The starting design is a helical minibinder of 71 residues, set against the strands and loops of an SCP2 domain-containing protein from Nitrososphaera. All structures and binding effects here are model predictions, and experiments might show something different.

Target sequence, possibly one domain of the protein: MSNQNIFQAFEEAKKASGKFLKLAPGERRTLQFNVNRIEIADSEFEGKKTGGKSIHFTVIDPKEPQAEKVLSMGVKKADAIMALLKAGKNLLDIQKIGSGKDSQFIAIPL

Starting binder sequence: SREEEKARRILEAFENHSAEEIIDFLVKLAKEKGDEELARRLKRRLRRTLRGVSEEEAVRIVAEALREIEQ

Folding the sequences together gives this model.
């Protein structure tokens, strides 16, 4: 058995976890959205499709412009963000209200 | 418990999703076990009980659903 797979998997997991933007409850972030890099995909749990859809936004915090991050949510929580992006507002002040299943994302154009 | 640990992982994975999405996933699991009666019962119960509760209560509710699915 080769141990190369476990070490590669560890590095990929570290890289992937650093790629996603996690907002804490109440946290506000100014984010630049890249409207040309939005992905809608089947939601998964432990490799199993859940039956739901997720939307993955590629974003940059202007204070860290070299670090593209992915802000992910269920598509049903993305209506306000999508409306602003459709209106051409790509620099948004995003605030997470609450946590878990009852959380919401508030979006204000800048 | 094992079901509580799995429930926490599910709730974490659905962190930025709605309660309805969690319910639909649990209903899907029951249907995959071939238990359509359980699926209908879970859908009705979880729509009533899962929304607006604390995360610790949500863990208990989801864990109980998982126990029923695993029977």
């Amino acid at each position: 058995m080769s141990n190369q797979n476990i070490f590669q998997a560890f590095e990929e997991a570290k890289k992937a976890s650093g790629k996603f933007l996690k907002l804490a409850p109440g946290e506000r972030r100014t984010l630049q959205f890249n409207v040309n890099r939005i992905e809608i995909a089947d939601s998964e749990f432990e490799g199993k499709k859940t039956g739901g859809k997720s939307i993955h936004f590629t974003v940059i915090d202007p204070k860290e412009p070299q670090a593209e991050k992915v802000l992910s949510m269920g598509v049903k929580k993305a209506d306000a963000i999508m409306a602003l992006l459709k209106a051409g507002k790509n620099l948004l002040d995003i605030q997470k209200i609450g946590s878990g299943k009852d959380s919401q994302f508030i979006a204000i154009p800048l | 418990s094992r079901e509580e640990e799995k429930a926490r992982r599910i709730l974490e994975a659905f962190e930025n999703h709605s309660a309805e999405e969690i319910i639909d996933f649990l209903v899907k699991l029951a249907k995959e076990k071939g238990d359509e009666e359980l699926a209908r019962r879970l859908k009705r119960r979880l729509r009533r009980t899962l929304r607006g509760v604390s995360e610790e209560e949500a863990v208990r509710i989801v864990a109980e659903a998982l126990r029923e699915i695993e029977q």

In the binder's first helix, R9, I10 and A13 gather around target F45, and R9 forms a salt bridge with target E46. The loop that follows lies along the target's strands, where binder N16 touches target M73 and F105 and makes a backbone-to-backbone hydrogen bond with target G74. From the second helix, binder F25 rests on target F45, K48 and T50. Target K101 meets binder A19 and A58 and the backbone of binder L50 and V53.

Every edit is made in the binder and judged against the working design, meaning the best one so far.

Relative to the starting design, the variant with A to L at position 13 is predicted to bind far worse. The alanine, in the first helix, lies against target F45. The variant cannot be placed reliably on the target, so there are no new contacts to explain the loss.

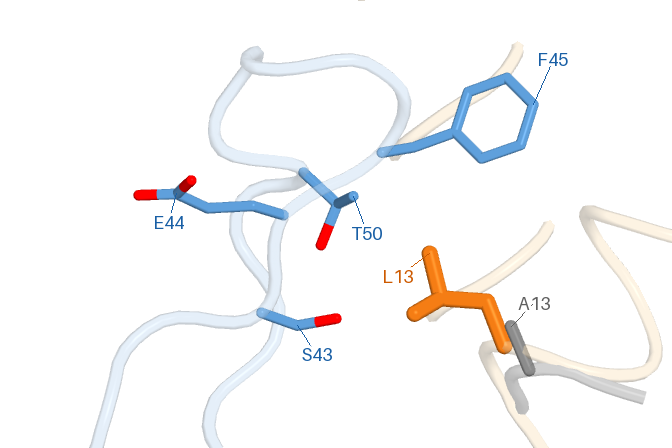
A to L at position 13 near target S43, F45 and T50, with the old side chain gray, the new one orange and target residues blue. Each close-up shows one of several predicted models, with close polar atoms joined by dashes; the text counts only contacts that most of the models share.

The variant with A to R at position 58 is predicted to lower affinity sharply. This alanine in the fourth helix touches target K101, and with arginine no dependable complex emerges. A long, positive side chain may be unwelcome beside that lysine.

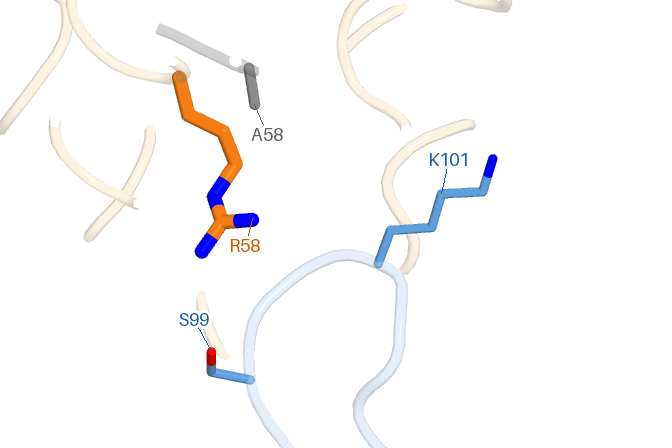
A to R at position 58, with target S99 and K101.

After S to D at position 18, the predicted affinity is higher. The loop serine only grazes target K76, K77 and K101, whereas aspartate settles against K76. A negative charge plausibly suits this cluster of lysines, even without a salt bridge. D18 enters the working design.

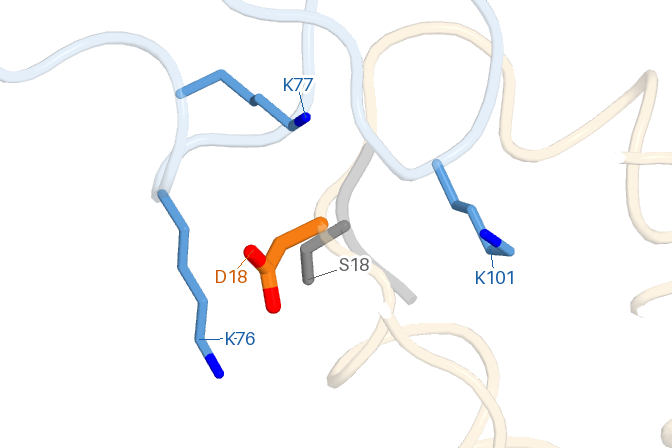
S to D at position 18, with target K76, K77 and K101.

With R to K at position 9 and H to F at position 17, the binder's modelled hold is much weaker. Lysine keeps arginine's contact with target F45 but loses the salt bridge to E46. In the loop, histidine lies against target M73 and G74, while phenylalanine leaves M73 and reaches S43 and S54. Either edit could be responsible.

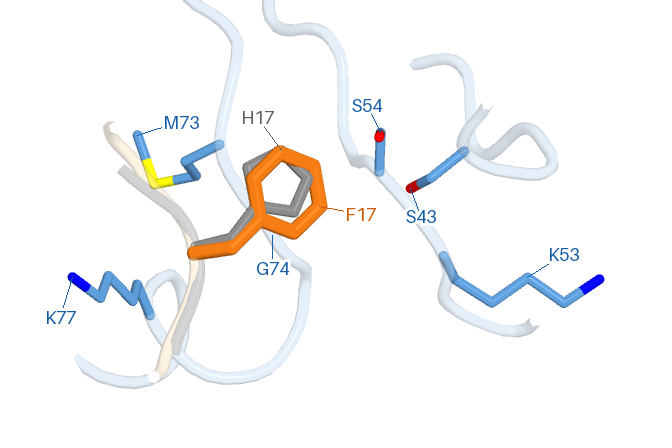
H to F at position 17, with target S43, S54, M73 and G74.

In the predictions, L to Q at position 29 looks like a step backward. Leucine, in the second helix, leans on target K48. Glutamine hydrogen-bonds to that lysine instead, and binder F25 loses touch with it. The new bond apparently does not repay the lost packing.

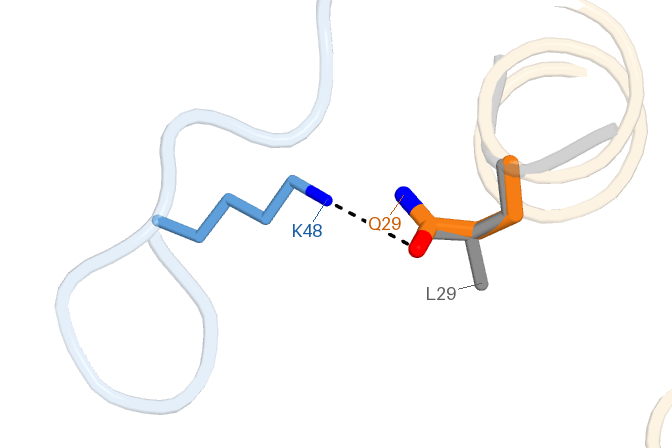
L to Q at position 29, with target K48.

Applied to the working design, E to D at position 21 is predicted to be about neutral for binding. Glutamate in the second helix only skims the target, while the shorter aspartate forms a salt bridge with target K76. Binder A58 also loses contact with target K101, which may offset the gain. The working design stays as it is.

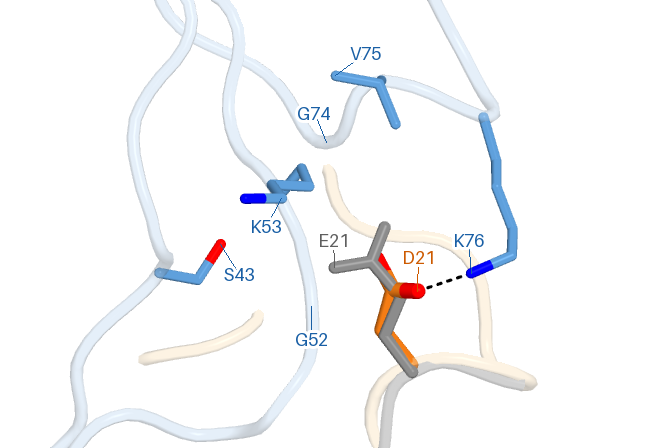
E to D at position 21, with target G52, K53 and K76.

Compared with the working design, the variant with I to D at position 22 is expected to bind far worse. Isoleucine has only a glancing contact with target K101, yet the variant has no trustworthy placement. The nonpolar side chain may help support the binder's second helix, a job for which aspartate is poorly suited.

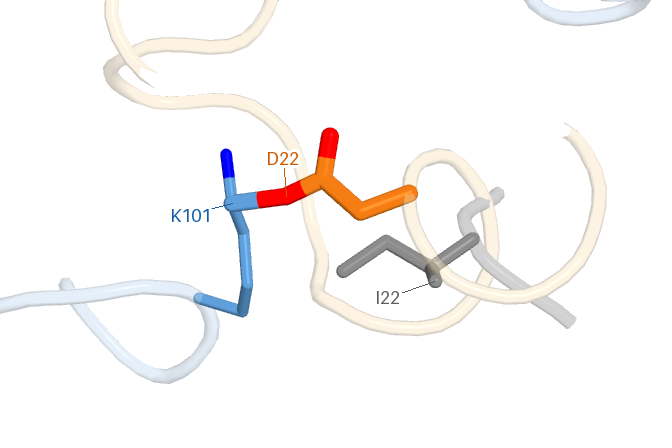
I to D at position 22, with target K101.

The variant with N to D at position 16 is computed to enhance affinity. Aspartate has nearly the shape of asparagine and preserves this loop position's contacts with target M73, G74, S103 and F105. The hydrogen bond to target K96 becomes a salt bridge, and a backbone bond to target G100 appears. Adding a complementary charge while keeping the fit is the likely benefit. Elsewhere, binder H17 gains contact with target S54 and binder I22 with target K101, while binder L29 leaves target K48. D16 is carried forward with D18.

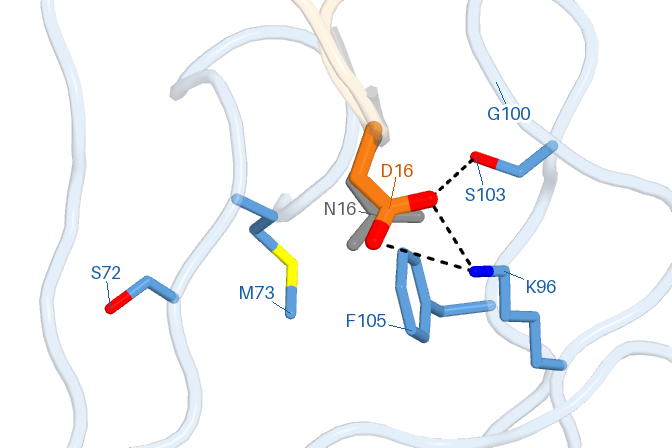
N to D at position 16, with target M73, K96, G100, S103 and F105.

After R to W at position 9 and H to Q at position 17, the expected affinity is much lower. Tryptophan touches target F7, giving up arginine's contacts with target F45 and E46. Glutamine hydrogen-bonds to target S54 but lacks histidine's packing against G74. The damage cannot be assigned to one edit.

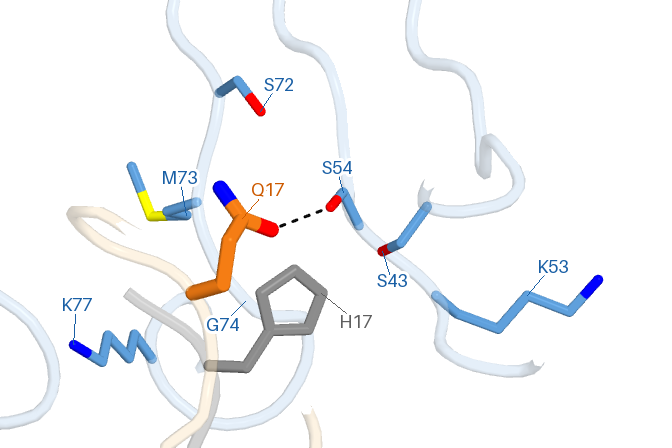
H to Q at position 17, with target S54, M73, G74 and K77.

With H to Y at position 17 and V to W at position 53, the predicted hold on the target is far weaker. Histidine sits against target S54, M73 and G74, and the valine, in a later loop, bonds to target K101 through its backbone. Both edits add bulk, but the variant's placement is too uncertain to show whether crowding is the cause.

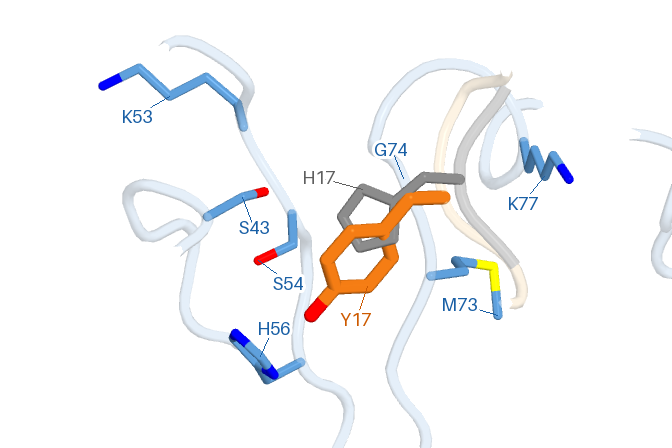
H to Y at position 17, with target S54, H56, M73 and G74.

On its own, H to L at position 17 looks like a large setback in the model. Histidine's fit against target S54, M73 and G74 gives way to a complex with no well-defined arrangement. This single edit suggests that a branched, nonpolar side chain cannot stand in for the flat, polar ring.

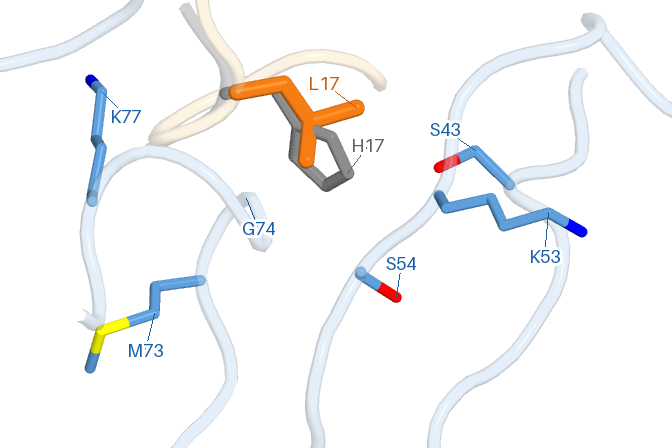
H to L at position 17, with target S54, M73 and G74.

Applied together, D to Y at position 16 and H to N at position 17 are predicted to disfavor binding strongly. Tyrosine keeps the backbone bond to target G74 and spreads over S54, H56, S72 and M73, but aspartate's salt bridge to K96 is gone. Asparagine trades histidine's packing for a bond to the backbone of target K53. The whole binder shifts, suggesting that this pair of loop residues helps set its position.

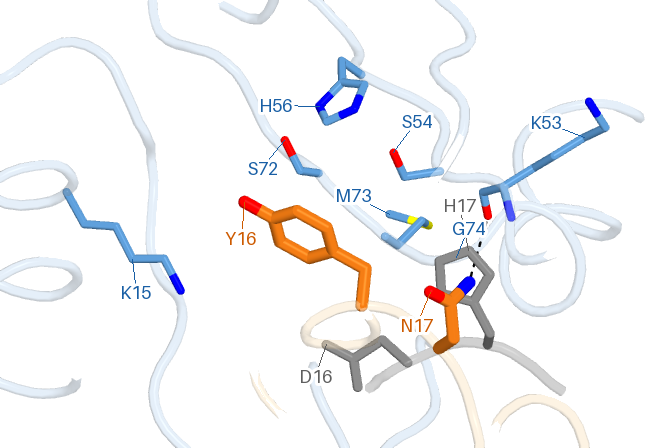
D to Y at position 16 and H to N at position 17, with target K53, S54, H56, M73 and G74.

Relative to the working design, the variant with D to E at position 18 and F to I at position 25 is predicted to bind worse. Position 18 still touches target K76, and position 25 still meets target F45, K48 and T50, so the contacts do not explain the decline. Isoleucine might cover that patch less well than an aromatic ring, but the longer acid could equally be at fault.

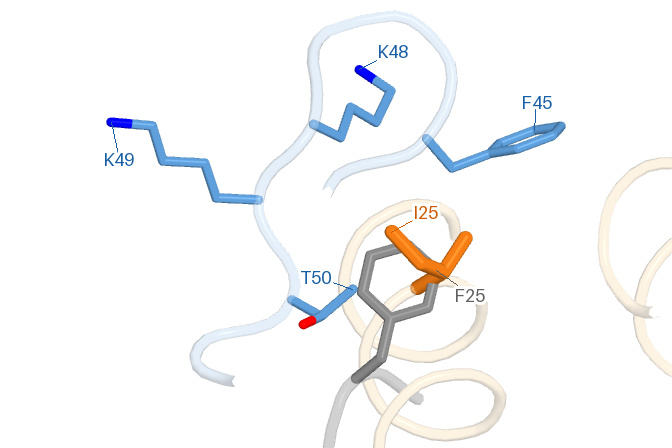
F to I at position 25, with target F45, K48 and T50.

The variant with H to E at position 17 is modelled as strongly affinity-lowering. Glutamate hydrogen-bonds to target S43 but abandons histidine's contacts with S54, M73 and G74, and binder D16 loses target M73 too. Despite the target's many lysines, this position seems to need the ring's fit more than a negative charge.

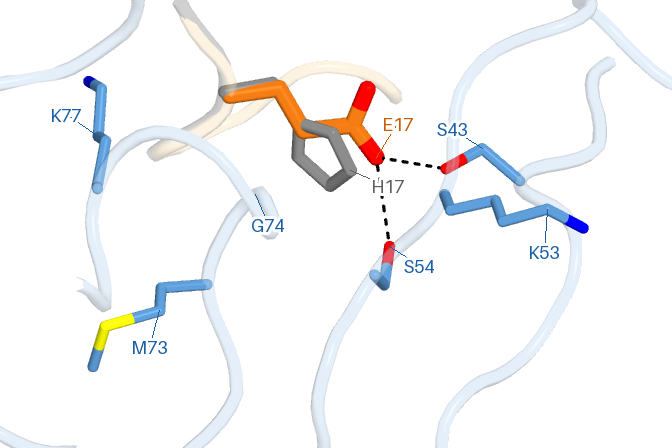
H to E at position 17, with target S43, S54, M73 and G74.

After D to K at position 16 and H to S at position 17, the computed affinity is far lower. No reliable bound structure is available, so any explanation rests on the old contacts. Lysine would put a positive charge where aspartate pairs with target K96, and serine would offer little of histidine's packing surface. Either or both may matter.

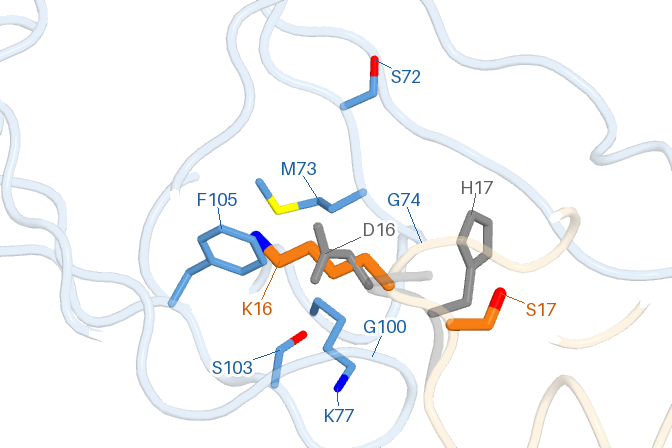
D to K at position 16 and H to S at position 17, overlaid on the working design's pose, with target M73, G74, S103 and F105.

With A to L at position 13 and E to D at position 21, the binder's predicted hold is stronger. Leucine keeps alanine's contact with target F45 and extends to S43. Aspartate, replacing a glutamate that hardly engages, rests against target G52 and K76 and forms a salt bridge with the latter. Binder K6 also picks up target F45 and E46, while binder H17 gains a hydrogen bond to target S54 and lets go of M73. Both edits join the working design.

Tried singly in earlier designs, L13 is predicted to be very harmful and D21 about neutral. The two may cooperate, or the edits adopted since may change how they fit. Neither is tested alone in this background, so the credit belongs to the pair.

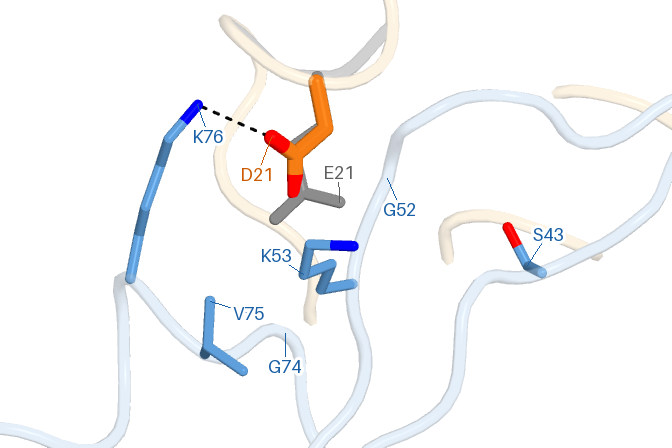
E to D at position 21, with target G52, K53 and K76.

In the model, I to M at position 22 looks like a step backward. Isoleucine now rests against target K101, which methionine scarcely reaches. Binder D18 gains bonds to the target backbone, but binder K6 loses its salt bridge to target E46 and binder L13 loses target S43. As with aspartate here, the result suggests that the branched, nonpolar isoleucine helps seat the binder.

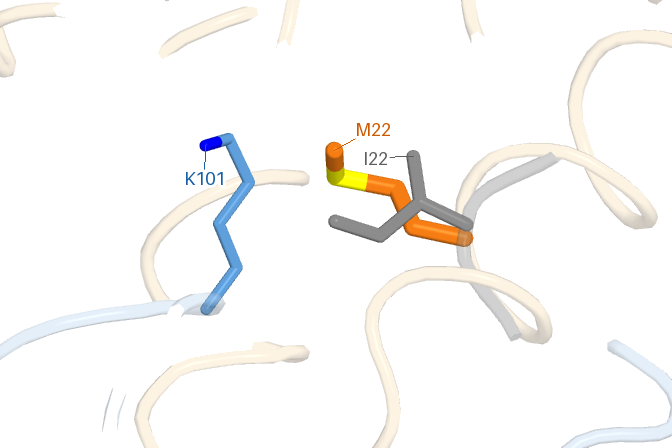
I to M at position 22, with target K101.

Applied to the working design, D to N at position 21 and K to I at position 28 are expected to disfavor binding heavily. Within the second helix, asparagine removes the charge that pairs with target K76, and isoleucine's side chain cannot reproduce lysine's hydrogen bond to the backbone of target K49. The variant finds no convincing position on the target, and the two effects cannot be separated.

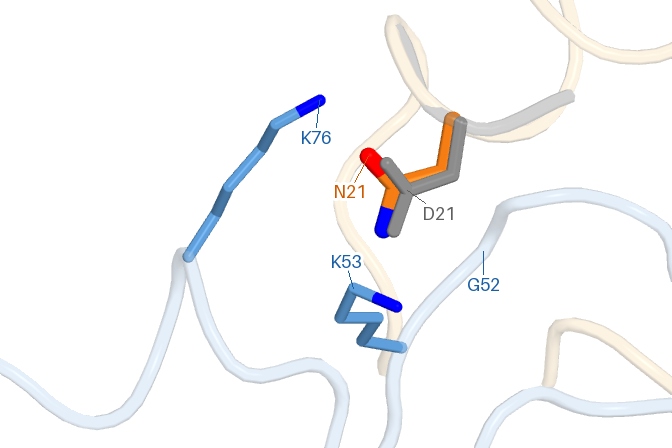
D to N at position 21, overlaid on the working design's pose, with target G52, K53 and K76.

The best design overall carries A to L at position 13, N to D at position 16, S to D at position 18 and E to D at position 21. It is predicted to bind far better than the starting design, and its interface is modelled with confidence.

Final binder sequence: SREEEKARRILELFEDHDAEDIIDFLVKLAKEKGDEELARRLKRRLRRTLRGVSEEEAVRIVAEALREIEQ

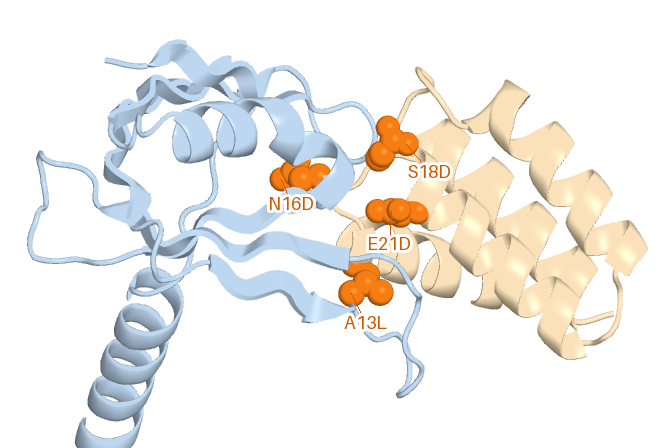
The whole final complex, with the target pale blue, the binder pale orange and the side chains that differ from the start as orange spheres.

Against this target, the predictions favor short acidic side chains placed beside particular lysines. Binder D16 pairs with target K96 while its backbone bonds to target G74 and G100, and binder D18, D21 and D24 gather around target K76. Within this stretch, position 17 favors histidine, whose polar ring fits against target S54 and G74. Every variant that replaces it, alone or with another edit, is predicted to bind far worse.

On one flank, the favored design surrounds target F45 with the nonpolar side chains of binder I10, L13 and F25, though leucine at position 13 is supported only alongside the other adopted edits. Binder K6 and R9 supply positive charge for target E46, and binder K28 bonds to the backbone of target K49. On the other flank, target K101 is held by binder A19 and I22 and by the backbone of binder L50 and V53.

The predictions argue against adding acids indiscriminately, as at binder positions 17 and 22, and against methionine at 22, glutamine at 29 or arginine at 58. Removing the salt bridges at positions 9, 16 and 21 also looks risky, although that evidence comes only from paired edits.